Student: An arginine on a loop of our target, a bacterial lysozyme, pairs with two glutamates of an 83-residue minibinder.

The target is: MNGTNGTQKGRRINAAGMAILKEREGLFLEAYKCPAGVWTIGYGCTKGIRPGMKITEAEAEEMLRKELAEFEERVEQTLSHIPLNDNQFSALVSLTYNCGPEPIAPGKVIRRCLEKRDYRGAAEGFLLWNKVGQRVLPGLVKRREMEKKLFLSEV

The starting binder is: MKKEKAIKLAEEALELFATGPNPRAIGEFNKLYEEFKEYVPDSIAKKFLDVLFEMESMIENGEFIDDKFSKKIDEFFEELEKQ

In silico complex, binder last:
Amino acid sequence: MNGTNGTQKGRRINAAGMAILKEREGLFLEAYKCPAGVWTIGYGCTKGIRPGMKITEAEAEEMLRKELAEFEERVEQTLSHIPLNDNQFSALVSLTYNCGPEPIAPGKVIRRCLEKRDYRGAAEGFLLWNKVGQRVLPGLVKRREMEKKLFLSEV
Amino acid sequence: MKKEKAIKLAEEALELFATGPNPRAIGEFNKLYEEFKEYVPDSIAKKFLDVLFEMESMIENGEFIDDKFSKKIDEFFEELEKQ
Repeated sequence: MNGTNGTQKGRRINAAGMAILKEREGLFLEAYKCPAGVWTIGYGCTKGIRPGMKITEAEAEEMLRKELAEFEERVEQTLSHIPLNDNQFSALVSLTYNCGPEPIAPGKVIRRCLEKRDYRGAAEGFLLWNKVGQRVLPGLVKRREMEKKLFLSEV
Repeated sequence: MKKEKAIKLAEEALELFATGPNPRAIGEFNKLYEEFKEYVPDSIAKKFLDVLFEMESMIENGEFIDDKFSKKIDEFFEELEKQ
């Protein structure tokens, strides 16, 4: 059985990667209702959320870690043939959490660079994911630079 | 004046969605709509509401920006900028 340790607990984003996600500040400790009538709390949890519900920051982090598991697994599986240190893994999890799997899809700059073990080129590829349509969004630029910096950081 | 302000409010909504879907973004969209509609004709306000509703739905469903949504955003801003 592949990865007995990983079957119960897969590879996880490190503290530096979690800090990027938390810094982007989507944390609400009390349930909030949008105009569409959906109750939400923490870092975006909508299941089972009721009016007046309150959570701690520790509970919100636990909810976020549960959501991250899907992305941690996807990055690990998609790039299983490519050596990644914990900072590189974590930066890619943060990127795919924000953008979905497209940045690491076959043919994309990040993926092509990783296939060649060109980690510096892959890091530059993060900066390409800063737009919606034709609009460059300053918040995405900043987030991509934080993720690039993490990707290039020594473990 | 009000085109510059309307564009800024629409960009702010897009910024909330794109930088990190979260429950705050859903709630902030309604606040942005109420302010936005004071600067634009009713027809444009209605188109902005349609965009915000789609953003909220995407957040709720865990969906990501794709080419189809990007095209809708470009078309919306093109129309807004013609005002």

What surrounds that arginine?

Tutor: Nobody has made or assayed these binders, so structures and binding effects alike are predictions. The arginine is target R135, met by binder E11, E81 and F77. Binder helix 4 follows the target's V132 to R135 loop, while helix 1 lies against target L137, G139 and L140. Binder F64, in a loop, nestles among target F71, N98, C99 and G100. Each mutant is compared with the parent, the best design so far.

Student: What do R24K and S70N do?

Tutor: They are predicted to improve binding, and both are kept. In helix 4, N70 retains serine's hydrogen bond to the target's G133 backbone and adds packing there. In helix 2, K24 loses arginine's contact with target F28. The binder also shifts, bringing its F17 against target P35 and A36, and neither mutation can take sole credit.

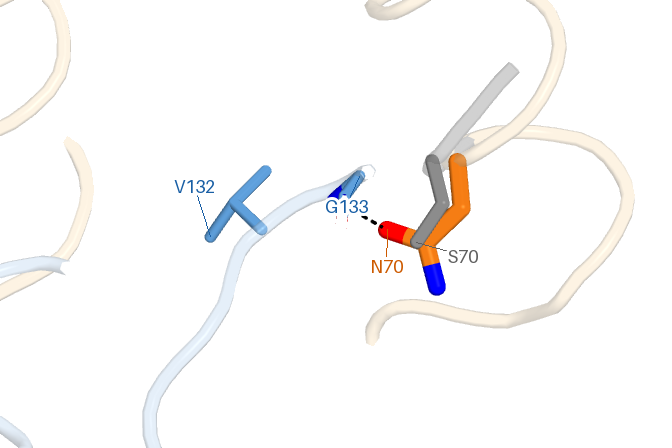
S70N beside target V132 and G133, with the old side chain gray, the new one orange and target residues blue. Dashes in these pictures mark polar contacts in a single prediction; only those that persist from model to model count as bonds in the text.

Student: What about E11W, F64Y, F69R and E81Y?

Tutor: This mutant is far inferior by the score. It has no reliable placement, so its contacts are unknown. Plausibly, it suffers from removing both acids that pair with target R135 and putting a charge where binder F69 covers hydrophobic target V132.

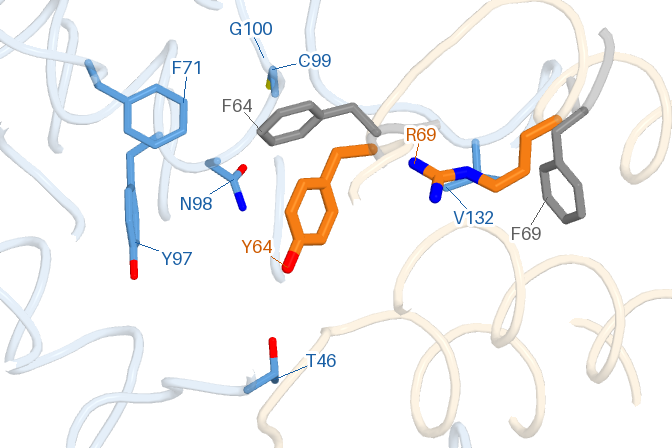
F64Y and F69R laid onto the parent's pose, near target F71, N98 and V132.

Student: And G20Q?

Tutor: It is predicted to be helpful and joins the parent. Neither residue at this loop position holds a steady target contact. Elsewhere, binder F53 gains target P35 and binder F17 loses target A36, which does not clearly explain the gain.

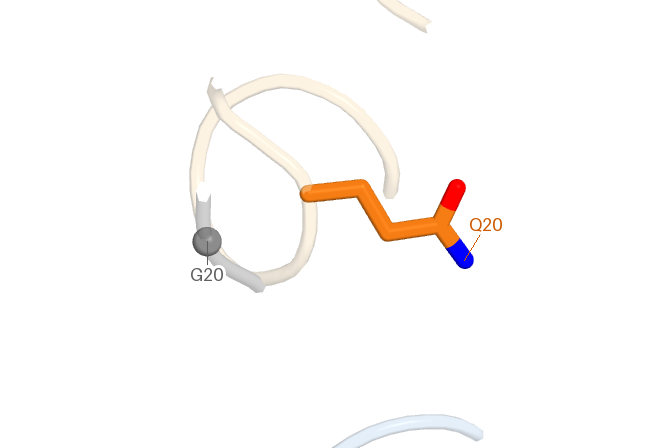
G20Q, with no target residue near enough to draw.

Student: How do E15D, E60L, N61G and D74N fare?

Tutor: The set is superior by the score, and all four carry forward. In helix 1, D15 hydrogen-bonds to the backbone of target G139 and L140, where glutamate reaches only G139. A short carboxylate may suit this start of a target helix, where backbone NH groups are typically exposed. Binder L60 still meets target V38, binder N74 keeps aspartate's contacts, and position 61 stays clear. The pose shifts, and binder A18 gains a backbone hydrogen bond to target N98.

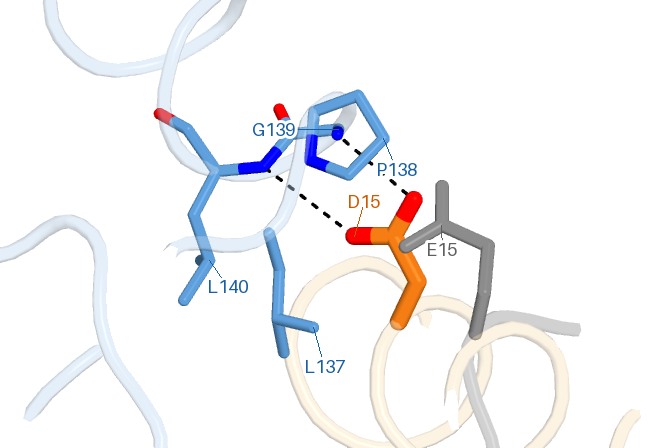
E15D beside target L137, P138, G139 and L140.

Student: What happens with T19V?

Tutor: It is predicted to impair binding. In helix 1, threonine touches target G139 and L140, but valine keeps only G139. Binder A18 also loses its bond to target N98, and binder P23 moves off target C34 and T40, so the cost may be spread across the interface.

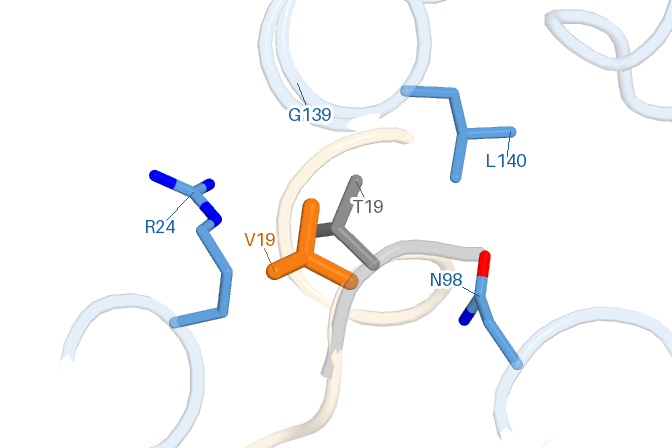
T19V among target R24, N98, G139 and L140.

Student: And N22T, N30R, F53L and I65V?

Tutor: Together they are predicted to be helpful, giving a new parent. Loop residue T22 trades a hydrogen bond to the target's E25 backbone for packing against E25 and G44. In helix 2, the longer R30 rests on target P35, which asparagine only grazes. Binder positions 53 and 65 make little or no contact either way, so the added packing is a possible cause.

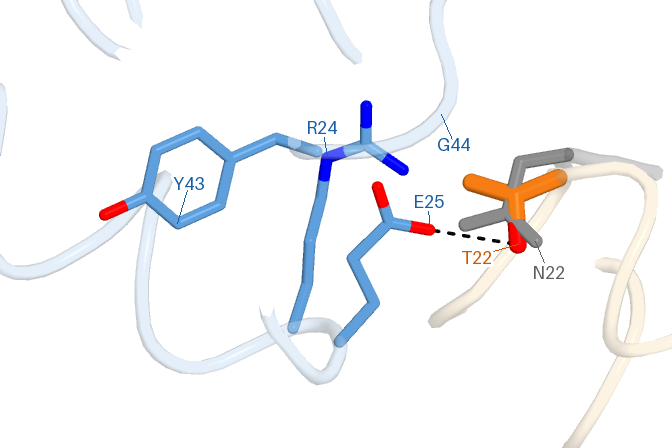
N22T near target R24, E25, Y43 and G44.

Student: What does T19V do in this parent?

Tutor: Here it is predicted to be harmless, though it is not adopted. Valine keeps both target G139 and L140, adds target R24, and hydrogen-bonds through its backbone to target N98 and R143. The same mutation apparently depends on its surroundings.

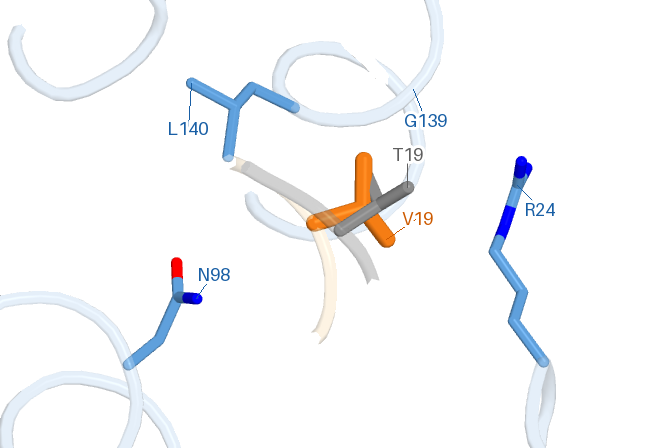
T19V with target R24, N98, G139 and L140.

Student: What about E11D, P23R, F77Y and E81K?

Tutor: They are predicted to be very harmful. Binder D11 and Y77 still engage target R135, but K81 replaces a salt bridge with a nearby positive charge, probably repelling it. In helix 2, R23 abandons proline's seat on target C34, T40, G44 and T46 for target F28 and Y32. Either change could be costly.

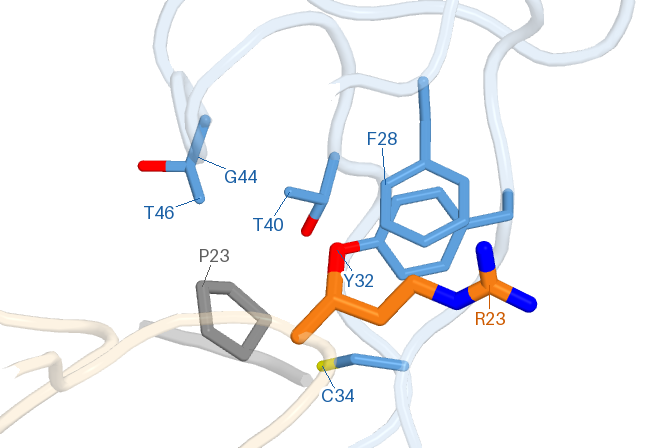
P23R near target F28, Y32, C34, T40, G44 and T46.

Student: And F29A?

Tutor: It is level with the parent by the score, and F29 stays. Neither side chain at this helix 2 position steadily touches the target, and contacts gained and lost along helix 1 may cancel out.

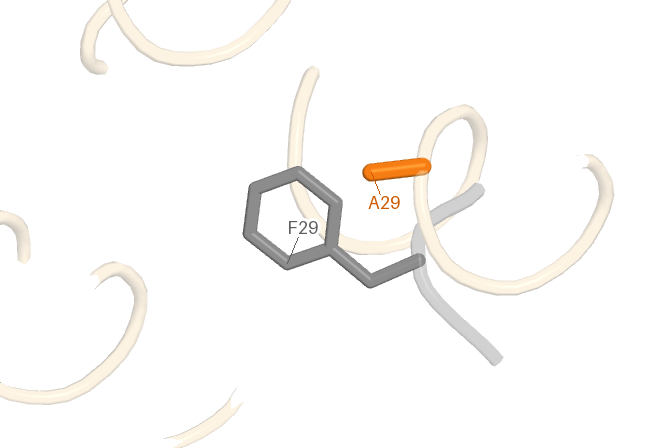
F29A, with no target residue within drawing range.

Student: How about D15E, P23F, F64R and E81Q?

Tutor: These are predicted to impair binding severely. Binder R64 gains a hydrogen bond to the target's Y97 backbone but loses the ring's packing on target F71, N98 and G100. Neutral Q81 gives up the salt bridge to target R135, and E15 loses target L137. Binder F23 keeps most of proline's partners, so the other losses look more suspect.

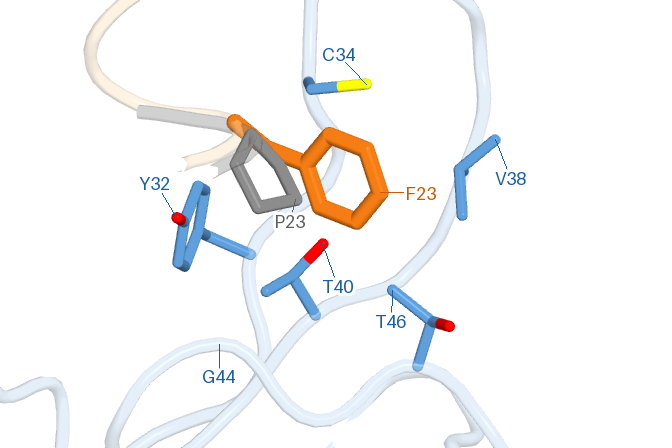
P23F among target Y32, C34, V38, T40 and T46.

Student: What does I73V do?

Tutor: It is predicted to be harmless, without displacing the parent. Both side chains reach target V132 from helix 4, so this hydrophobic contact seems able to spare a carbon.

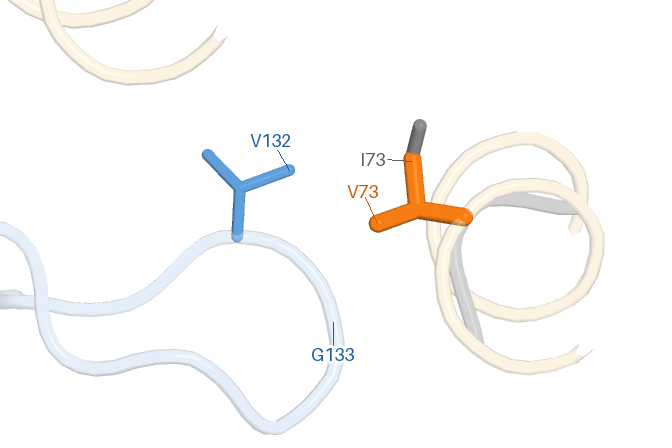
I73V beside target V132 and G133.

Student: And Q20G with N74D?

Tutor: The pair is far inferior by the score. Glycine loses glutamine's contact with target R24, while D74 keeps the same contacts with target G133 and Q134. Binder A18 loses its bond to target N98, and binder P23 leaves target C34 and T40. A looser loop would fit the earlier G20Q result, but the added charge at 74 may also matter.

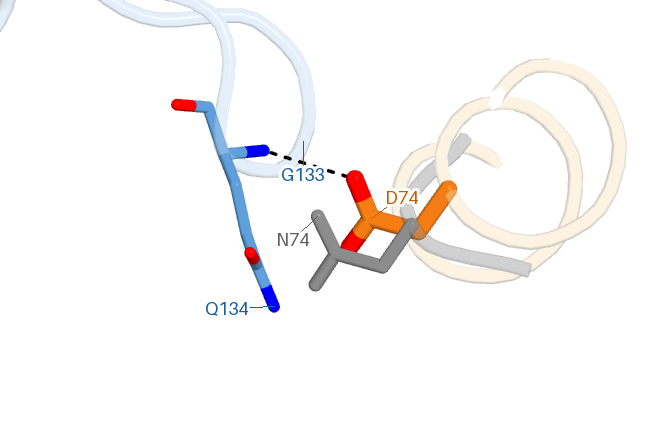
N74D beside target G133 and Q134.

Student: What comes of D15E, P21R, N70V and N74E?

Tutor: They are predicted to be harmful. Binder V70 and E74 lose the asparagines' hydrogen bonds to the backbone of target G133 and Q134, suggesting that amides suit this loop. Binder E15 trades target L137 for P138, while binder R21, like the proline, only brushes the target.

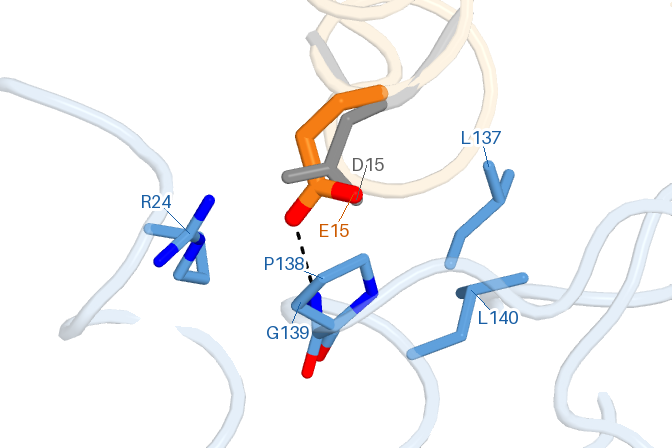
D15E near target L137, P138, G139 and L140.

Student: And A18L?

Tutor: By the score, it is inferior. Leucine keeps alanine's backbone bond to target N98 and contact with target L140, and adds target V132 and L137. The contacts do not explain the decline, though the larger side chain may crowd helix 1 against the target.

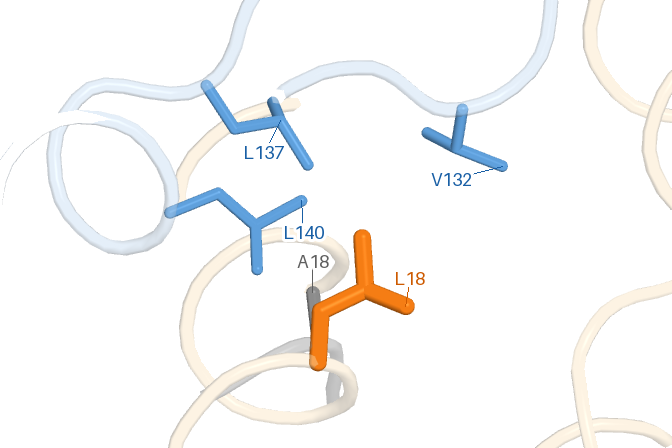
A18L among target V132, L137 and L140.

Student: What about D15I?

Tutor: It is predicted to impair binding. Isoleucine still lies against target L137, but its side chain cannot hydrogen-bond to the G139 backbone. As a lone mutation, it suggests that aspartate's polar contact matters.

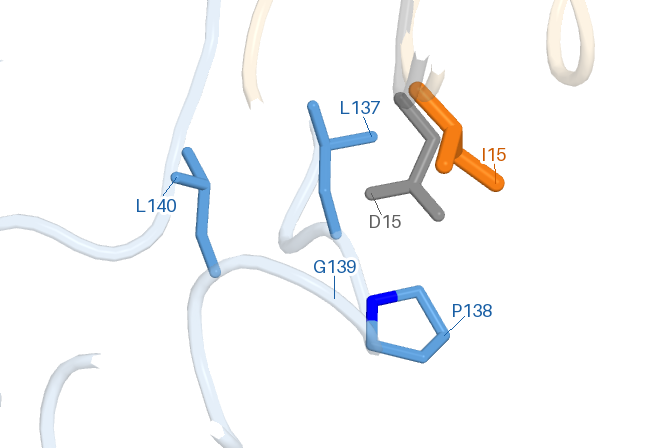
D15I beside target L137, P138, G139 and L140.

Student: How do D15A, A18S, P21R and N70E fare?

Tutor: They are predicted to be strongly harmful. Binder A15 and E70 lose the hydrogen bonds to target G139 and G133, respectively. Binder S18 keeps alanine's contacts, and R21 remains marginal. Loosening helices 1 and 4 together may explain the large drop.

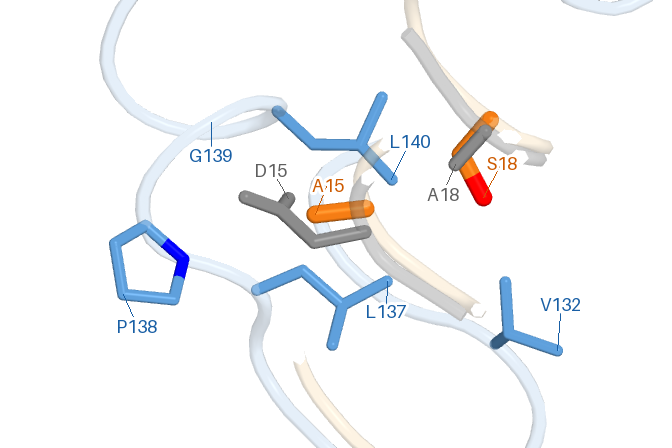
A18S and D15A near target V132, L137, G139 and L140.

Student: And T19F with L60W?

Tutor: This mutant is inferior by the score. Binder F19 reaches target R24 and R143 but leaves L140, while W60, in helix 3, keeps target V38 and adds T46. Binder D15, P23 and K24 each lose a contact, so the big rings may unsettle the fit elsewhere.

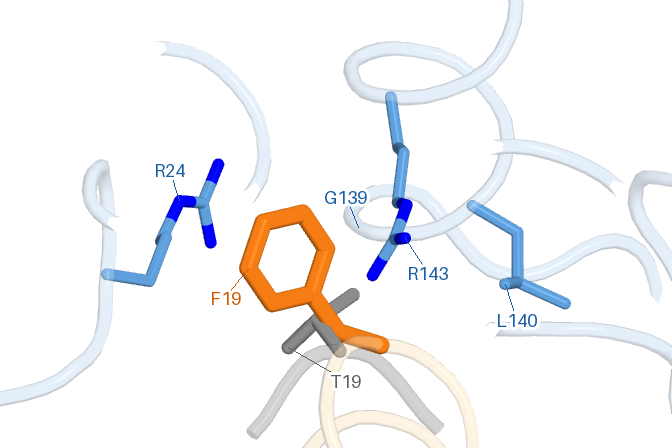
T19F among target R24, G139, L140 and R143.

Student: What about Q20M, N70K, I73V and E81Q?

Tutor: The combination is predicted to be harmful. Binder M20 only skims target R24, K70 loses the hydrogen bond to target G133, and Q81 loses the salt bridge to target R135. Since I73V alone makes little difference, the other three are likelier causes.

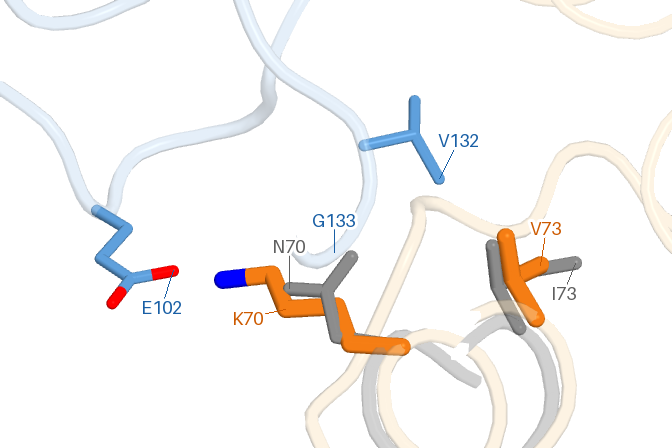
N70K and I73V near target E102, V132 and G133.

Student: And L16V?

Tutor: It is predicted to improve binding and is kept. In helix 1, leucine has no steady contact, and valine just grazes target R24. The benefit may be indirect: binder D15 gains target P138, and binder T19 exchanges packing on target L140 for a hydrogen bond to that residue's backbone, while its own backbone bonds to target R143.

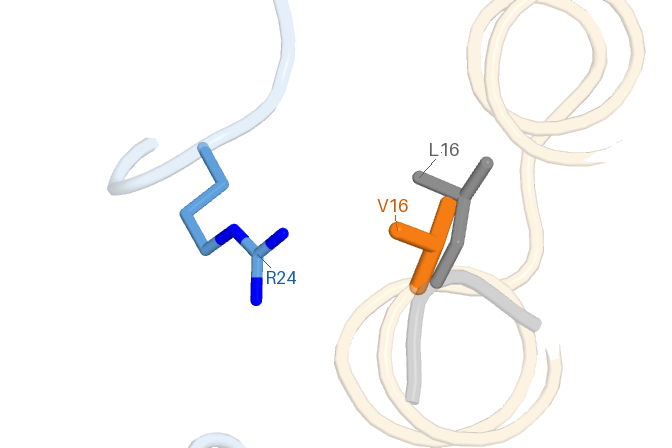
L16V beside target R24.

Student: Which design is best overall?

Tutor: That mutant, which is far superior to the start by the score and has a confidently predicted interface. It carries E15D, L16V, G20Q, N22T, R24K, N30R, F53L, E60L, N61G, I65V, S70N and D74N.

Its sequence is: MKKEKAIKLAEEALDVFATQPTPKAIGEFRKLYEEFKEYVPDSIAKKFLDVLLEMESMILGGEFVDDKFNKKINEFFEELEKQ

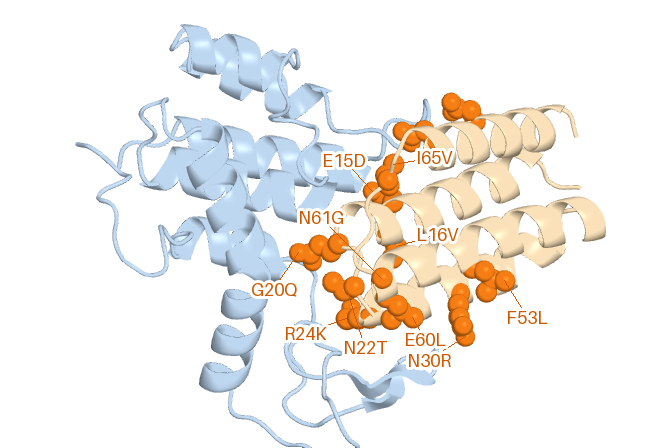
The final complex, with the target pale blue, the binder pale orange and side chains that differ from the start as orange spheres.

Student: So what does this target want from a binder?

Tutor: The predictions favor short polar side chains that bond to the target's backbone: aspartate at binder position 15 for target G139 and L140, and asparagines at 70 and 74 for target G133 and Q134. They favor acids at 11 and 81 around target R135, phenylalanine at 64 against target F71, and proline at 23 against target C34 and T40. Of these, only position 15 is supported by a lone mutation. Lone mutations also favor valine at 16, alanine at 18 and glutamine at 20, while 29 and 73 tolerate smaller side chains.

The predictions discourage a positive charge facing target R135, glycine at binder position 20, bulk at 18 and possibly 19, and side chains that give up the hydrogen bonds to the target's backbone.